Q: What is the target, and where does the binder sit on it?

A: It is a heme haloperoxidase family profile domain-containing protein from the fungal group leotiomyceta. The site is a largely nonpolar patch of helices, bordered by loops.

Q: Here is the target: MKISNSFVLVFATYVAAFPHYAALTRASGSTLKAKSCYNGTLSPKHFKWKAPGEDDLRAPCPVMNTLANHGFIPHHGRGITRQPFIEACGEALNISPEFADGIFTTGVPSNPAPNATFFDLDMLHKTHGFIEHDGSLSRKDIFFDPSNRFDPDTFDNLMSYFGDSDKIDIPSLANARARHALDMSLINPEFEITQESIPVIVGENAMLLEIFGNPPENPVASRDFFEFFFRKSYRATDNTYDGSHGNGN

And the starting minibinder: TRLRLEIEYARRPGGPPRTVTFDFPFPLSALMARAVRAYAEALLRSDPRVYRVYLEEDDDEPVTFTELRRR

Backbone model:
Amino acid sequence: MKISNSFVLVFATYVAAFPHYAALTRASGSTLKAKSCYNGTLSPKHFKWKAPGEDDLRAPCPVMNTLANHGFIPHHGRGITRQPFIEACGEALNISPEFADGIFTTGVPSNPAPNATFFDLDMLHKTHGFIEHDGSLSRKDIFFDPSNRFDPDTFDNLMSYFGDSDKIDIPSLANARARHALDMSLINPEFEITQESIPVIVGENAMLLEIFGNPPENPVASRDFFEFFFRKSYRATDNTYDGSHGNGN
Amino acid sequence: TRLRLEIEYARRPGGPPRTVTFDFPFPLSALMARAVRAYAEALLRSDPRVYRVYLEEDDDEPVTFTELRRR
């Protein structure tokens, strides 16, 4: 058995979406957070996760959608303002206020209103290079599919670079992203490495391992949890029929 | 830790080199800095269009990196 006790406890409450959240509550020493998490047996259907309703808004970013589905930001996906967003990132993801502030500042121009102080999650579909960029790990380049939906073939291509490994770590994720970006560049004649997309790509890698990996100082994530997160979170945001959890499509 | 990443690449094999430089606008955590380094090395290793990658670290303590490149 290779799973640590901390990882098993995260399994009890948020195993598919937020293993870091349960570990964060233990690490922070908050007694209010410590009471939530110790059932011992886990499946996706046991998470306190609420799918978006027909009128709820979602983003192309699976991290933001997971925050909304778990209620750290408004479940309807509207009116996301700076301080509540910073607090949600800190509480759910252990992201520094400075970094969360940077994320918000990059996202709020997606609101077409001048000098906007909030955004709705669906506004983020407009910002190519912030959320949707060349070399996206789970969505087609906007060149091929401007709908910004989860694309299983794109995600399968990324996942192929992990081979038979059941673990994802910093070097293997970096290798998979680089090989995947090369593949996309061969089929997209307008593929560019830009000043705006590279910080997003490397930030995504770090954030995913911070969320799903343990121990925090040298994170190793379960491949199965990583894959479940992307396939389930995106399907909940695409307005597609979700009758096939075990289907893999 | 403040990082500057510079990538020299060609859009097509044998084409003219292009350079993309980006400075992270905020201090990076140790995890983020390691992710940046790992991605830069993976690009150089995996993509024959990437000629050189420089990493510069600008923080309160001097740190130098040896340039990685392929001919």

What are the comparisons based on?

A: All structures and outcomes are computed predictions about the interface, not measurements. Residues named with numbers up to 71 are the binder's, and higher ones are the target's.

Q: In A33R/A35V/Y51K, only Ala35 starts with a steady contact, to target Ala206. Does this candidate at least match the start?

A: It is predicted to surpass it and becomes the current lead. Val35 adds Ile170, Val202 and Asn205, while Arg33 and Lys51 make no lasting contact. Fuller packing may help, but no replacement is isolated.

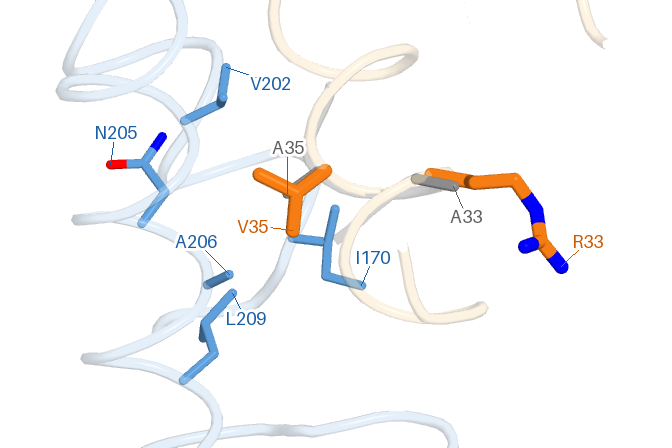
A35V and A33R are shown with target Ile170, Val202 and Ala206, with old side chains gray, new ones orange and target residues blue. In every panel, a dashed line is a polar contact in that particular model; only those that persist from model to model count as bonds in the text.

Q: Ser46 grazes Asn175, Ala178, Arg179 and Leu182. Is S46A an improvement or a liability?

A: Neither; it is predicted to be neutral, so the lead stays. Ala46 settles against Ala178 and Arg179, perhaps offset by Phe24 and Tyr39 losing Val202.

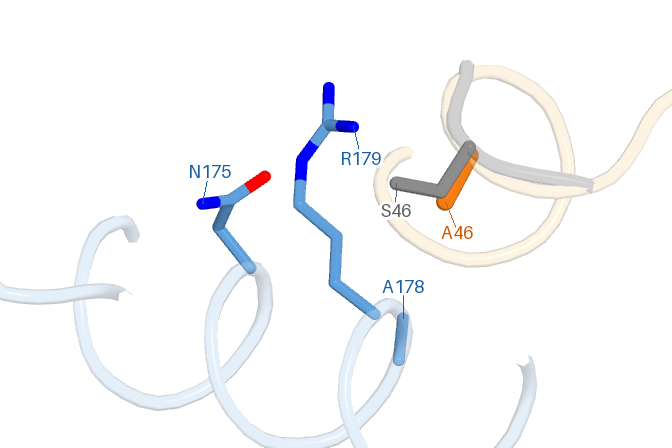
S46A is shown with target Asn175, Ala178 and Arg179.

Q: Tyr39 lies against Arg177, Ile201 and Val202, and Ala42 against Ala174. Does Y39E/A42M make the binder less sticky?

A: Yes, far less, by prediction. The binder cannot be placed reliably, so its contacts are unknown. A charge facing nonpolar residues, crowding at Ala174, or both could be responsible.

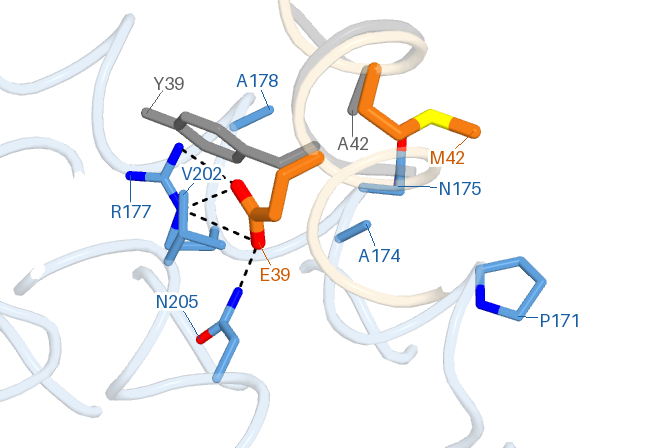
Y39E/A42M is shown with target Ala174, Arg177 and Val202.

Q: In the lead, Arg18 has no steady partner and Ser46 only skims the target. Does R18K/S46V clear the bar?

A: Yes, it is predicted to surpass the lead, and replaces it. Lys18 forms a salt bridge with Glu192, Val46 meets Ala178 and Arg179, and Arg45 hydrogen-bonds to Asn175. Either charge pairing or added packing could contribute.

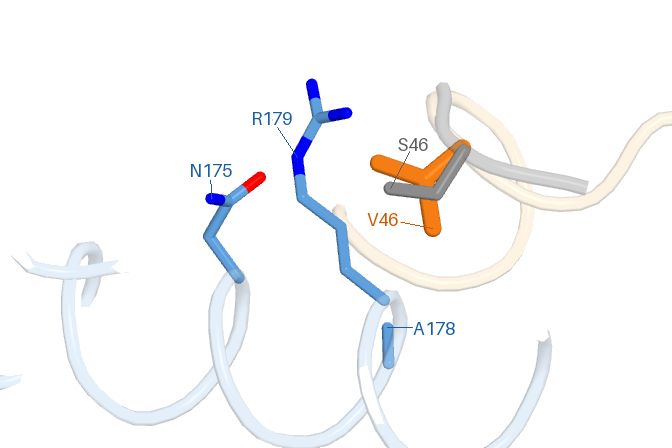
S46V is shown with target Asn175, Ala178 and Arg179.

Q: Ala42 rests on Ala174. Does A42V help binding or hurt it?

A: It is a predicted liability. Val42 also reaches Asn175 and Ala178, but Met32 loses Val202 and Ala38 loses Ile170. The branched side chain may wedge the helices apart.

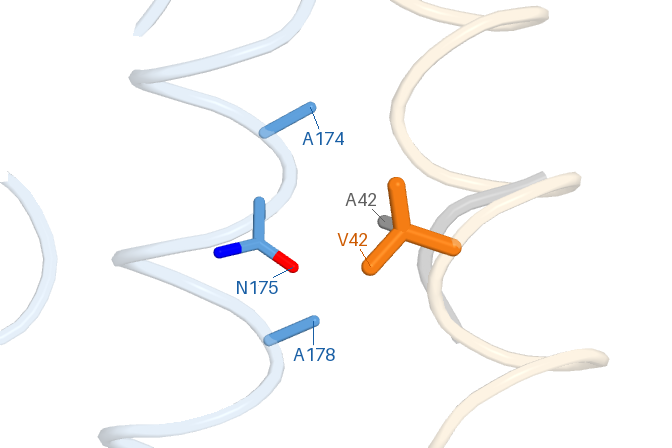
A42V is shown with target Ala174, Asn175 and Ala178.

Q: Ala38, on the same binder helix, touches Ile170. Is A38R less sticky?

A: Yes, in the model. Arg38 keeps Ile170 and adds Pro171, while Val35 loses Asn205. A long, charged side chain probably suits this nonpolar spot poorly.

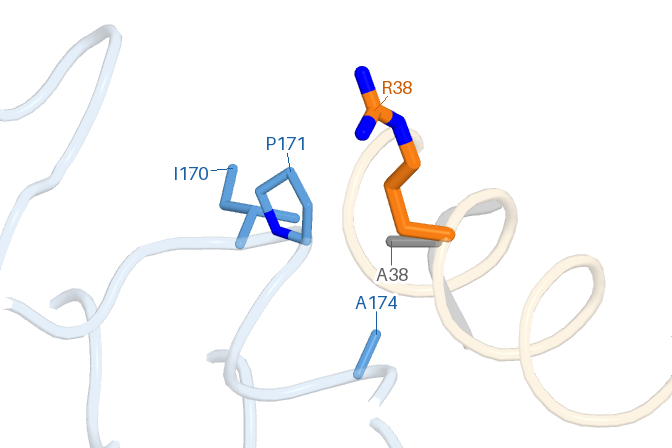
A38R is shown with target Ile170, Pro171 and Ala174.

Q: Leu31 sits against Ile170 and Pro219. Is L31G at least as good as the lead?

A: No, it is predicted to fall short. Gly31 merely brushes Ile170 and Pro216, and Met32 loses Val202. Glycine removes nonpolar bulk and may also loosen the helix.

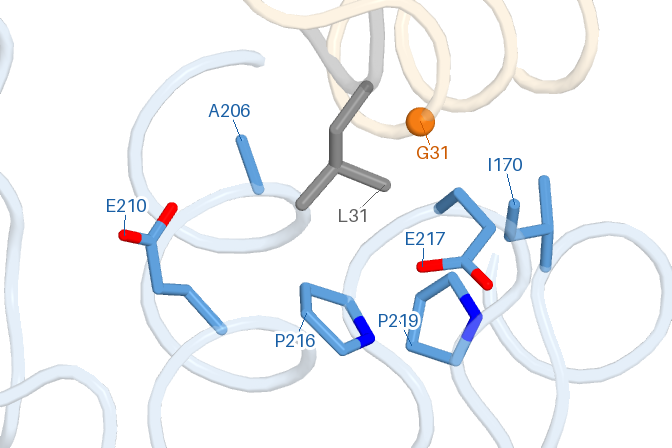
L31G is shown with target Ile170, Pro216 and Pro219.

Q: On the first strand, Leu3 has no steady contact and Leu5 grazes Ile198; loop residue Phe24 covers Pro199 and Val202. Does L3E/L5W/F24L improve binding?

A: It is computed to be a liability. Glu3 has no partner, Trp5 reaches Val202, and Leu24 keeps only Pro199. Tryptophan may compensate poorly for the lost ring, though any of the replacements could be at fault.

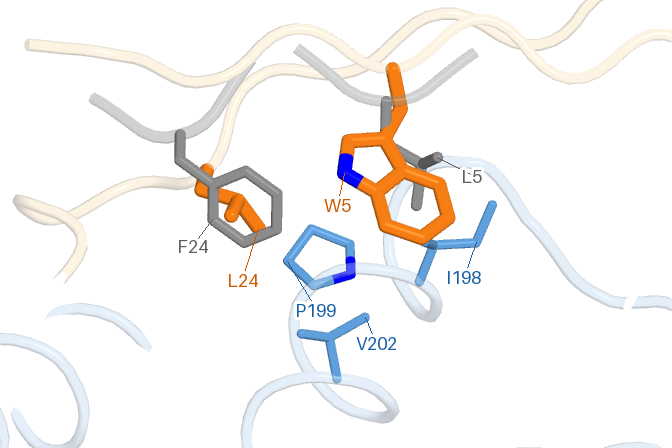
F24L and L5W are shown with target Ile198, Pro199 and Val202.

Q: Phe26 grazes Gly102, and Val46 meets Ala178 and Arg179. Arg34 touches Ile170 and hydrogen-bonds to Asn218 and the Glu217 backbone. Does F26Y/R34E/V46F reduce stickiness?

A: No, it is predicted to be about equally sticky, and the lead stays. Tyr26 has no steady contact, Glu34 keeps only Ile170, and Phe46 meets Asn175 and Arg179. New packing by Leu31, Met32 and Ala42 may balance the lost hydrogen bonds.

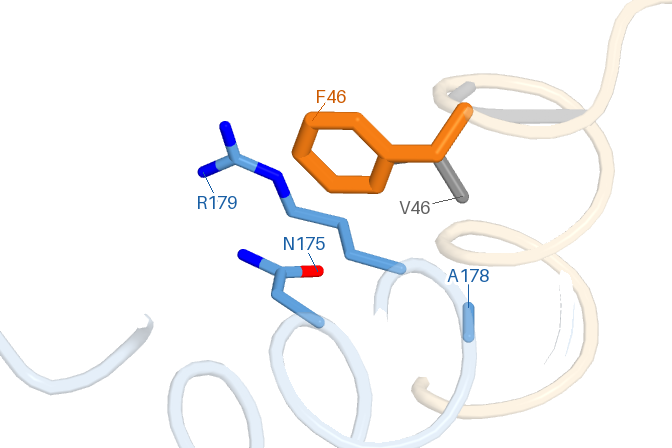
V46F is shown with target Asn175, Ala178 and Arg179.

Q: Arg11 skims Phe191 and Glu192, while Val35 contacts Ile170, Val202, Asn205 and Ala206. Does R11E/V35A measure up?

A: Yes, it roughly matches the lead in prediction, without displacing it. Glu11 has no partner, Ala35 keeps only Ala206, and the Lys18 salt bridge goes. That suggests neither the bridge nor valine's extra reach is essential.

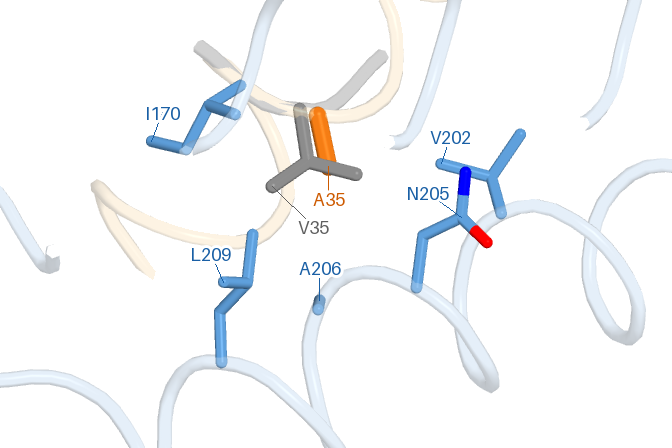
V35A is shown with target Ile170, Val202, Asn205 and Ala206.

Q: Val20, on the second strand, meets Thr194, Gln195 and Ile198, and Phe26 grazes Gly102. Is V20A/F26I a gain or a liability?

A: Neither, as modelled, and it is not kept. Ala20 loses those contacts, Ile26 still grazes Gly102, and the binder shifts. The contacts do not explain this tolerance.

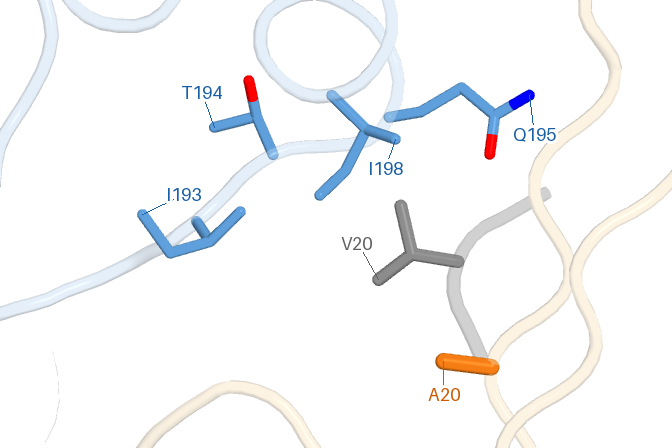
V20A is shown with target Thr194, Gln195 and Ile198.

Q: Asp47, in the loop after the helix, hardly reaches Leu182. Does D47F make the binder less sticky?

A: No, it is predicted to be stickier and becomes the current lead. Phe47 nestles against Ala181, Leu182, Ser185 and Phe191, and Leu43 gains Ala178. The ring probably covers a mostly nonpolar patch that a short, charged side chain cannot.

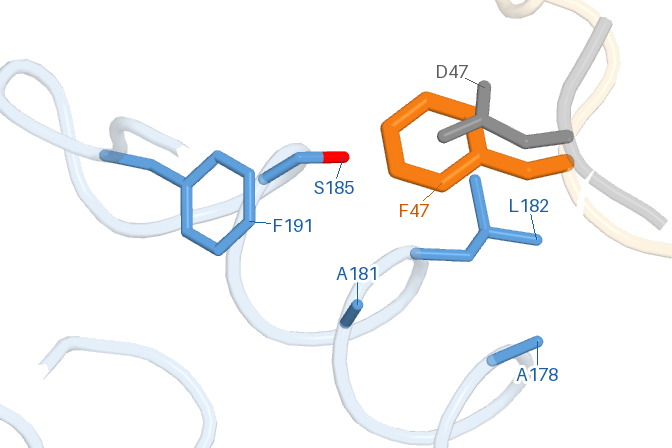
D47F is shown with target Ala181, Leu182, Ser185 and Phe191.

Q: Loop residue Arg11 now touches Glu192 and hydrogen-bonds to the backbones of Glu190 and Phe191. Does R11L clear the new bar?

A: Yes, it is a predicted match, so the lead stands. Leu11 keeps only the Glu192 contact, suggesting those hydrogen bonds add little.

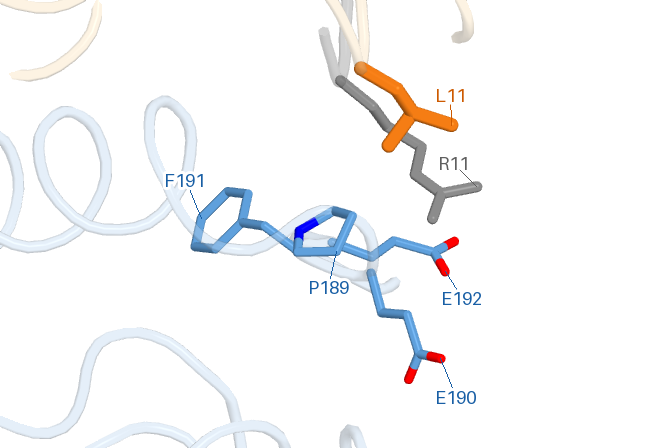
R11L is shown with target Glu190, Phe191 and Glu192.

Q: Phe47 spans Ala181, Leu182, Ser185 and Phe191. Does F47I improve binding or impair it?

A: It is expected to impair it. Ile47 holds only Leu182, which Pro48 loses. Being nonpolar seems insufficient here without the ring's breadth and reach.

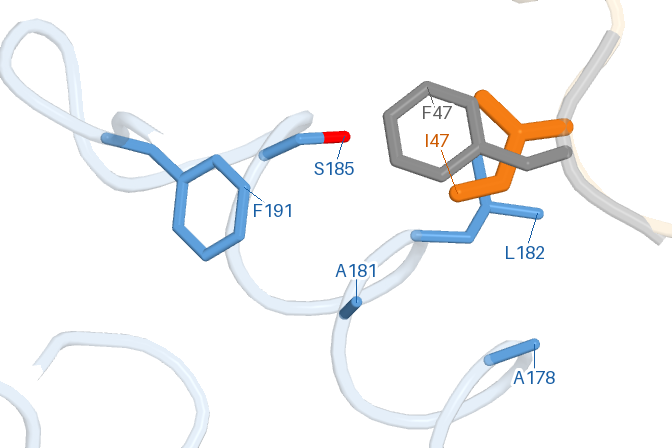
F47I is shown with target Ala181, Leu182, Ser185 and Phe191.

Q: Loop residue Phe26 now has no lasting contact. Is F26P less sticky?

A: No, predicted stickiness is about equal, and the lead is unchanged. Pro26 has no partner either, consistent with a position at the interface's edge.

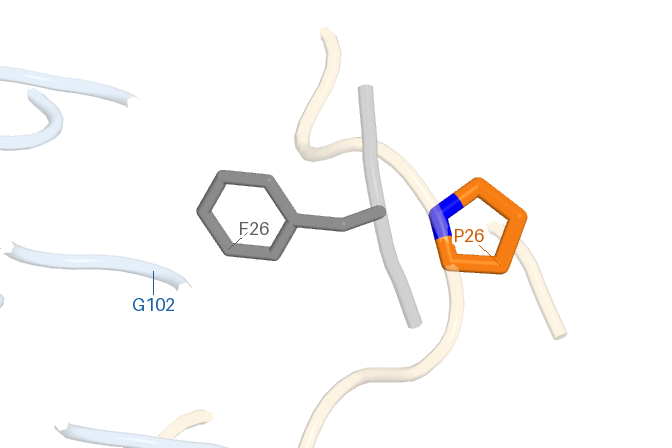
F26P is shown with target Gly102.

Q: Val35 faces Ile170, Val202, Asn205 and Ala206 from the helix. Does V35P keep up with the lead?

A: Yes, it is modelled as a match, though not adopted. Pro35 retains only Ala206. Proline usually strains a helix, but new contacts, including Phe24 with Ile198 and Leu28 with Gly102, may compensate.

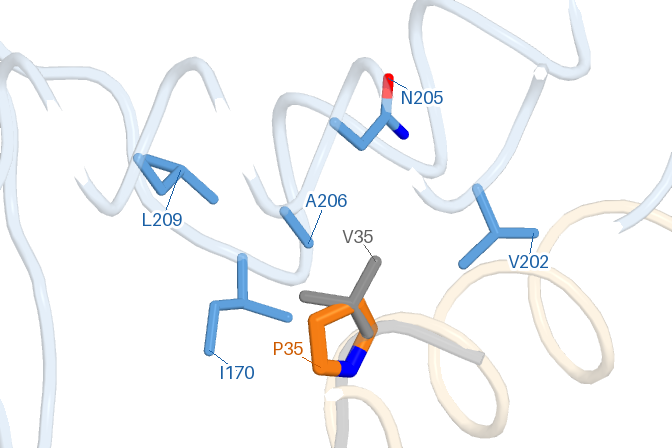
V35P is shown with target Ile170, Val202 and Ala206.

Q: Tyr9 touches Ile193 and hydrogen-bonds to its backbone, Arg11 engages Glu190 through Glu192, and Phe22 covers Gln195, Ile198 and Pro199. Does Y9Q/R11K/F22V lose stickiness?

A: Yes, by prediction. Gln9 and Lys11 have no steady contacts, Val22 loses Gln195, and Arg12 and Arg49 lose hydrogen bonds. Since position 11 tolerates other replacements, the missing aromatic rings are likelier causes.

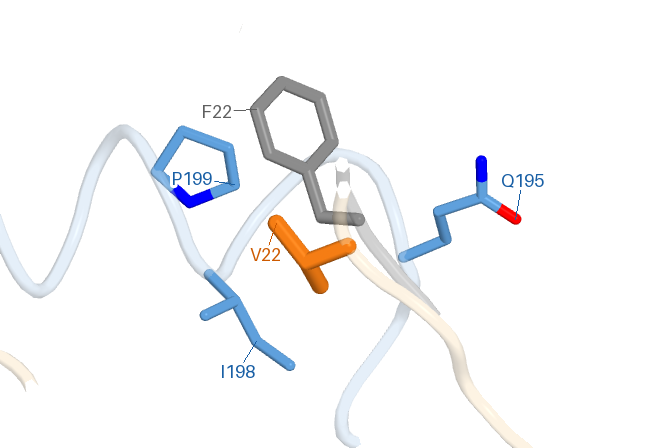
F22V is shown with target Gln195, Ile198 and Pro199.

Q: Tyr9 holds Ile193, and Leu31 meets Ile170 and Pro219. Does Y9F/L31Y clear the bar?

A: No, it is predicted to fall short. Tyr31 adds contact with Ala206 and a hydrogen bond to its backbone, but Phe9 loses Ile193. The binder shifts, and Arg11, Arg12 and Lys18 lose polar contacts. The missing hydroxyl at 9 or the added bulk at 31 could be responsible.

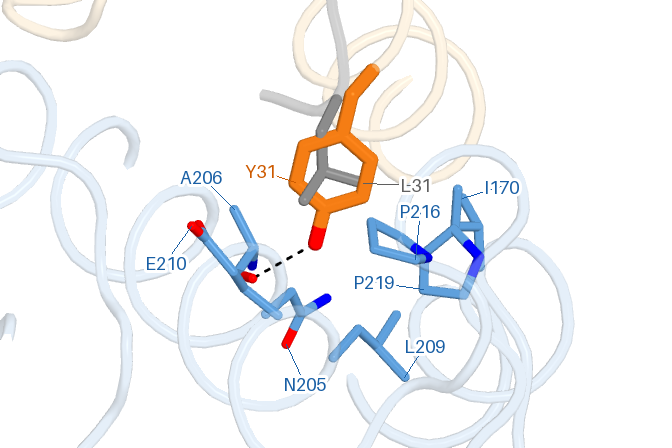
L31Y is shown with target Ile170, Ala206 and Pro219.

Q: Which candidate is best overall?

A: The one carrying R18K/A33R/A35V/S46V/D47F/Y51K, predicted to bind far better than the start, with a confidently modelled interface: TRLRLEIEYARRPGGPPKTVTFDFPFPLSALMRRVVRAYAEALLRVFPRVKRVYLEEDDDEPVTFTELRRR

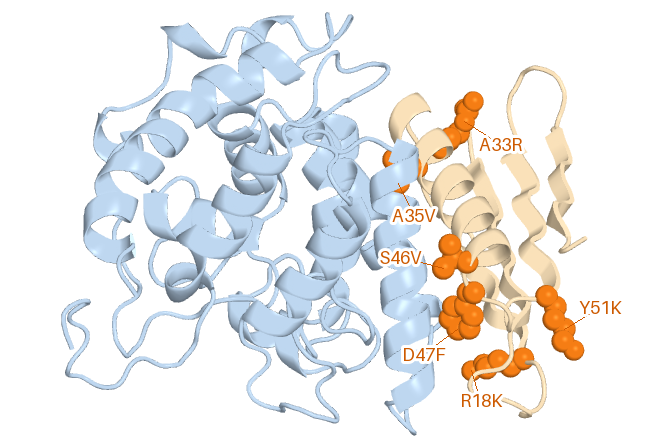
The final complex shows the target in pale blue and the binder in pale orange, with side chains that differ from the start as orange spheres.

Q: What does this target want from a binder?

A: The predictions most clearly favor phenylalanine at 47, against target Leu182 and Phe191. Along the binder helix they favor leucine at 31 and small alanines at 38 and 42, facing Ile170 and Ala174. They also support keeping aromatic Tyr9, Phe22, Phe24 and Tyr39, though that evidence comes from combined replacements. Positions 11, 26, 35 and 46 appear more forgiving.

They disfavor glycine at 31, arginine at 38, extra bulk at 42, aspartate or isoleucine at 47, and above all glutamate at 39 together with methionine at 42.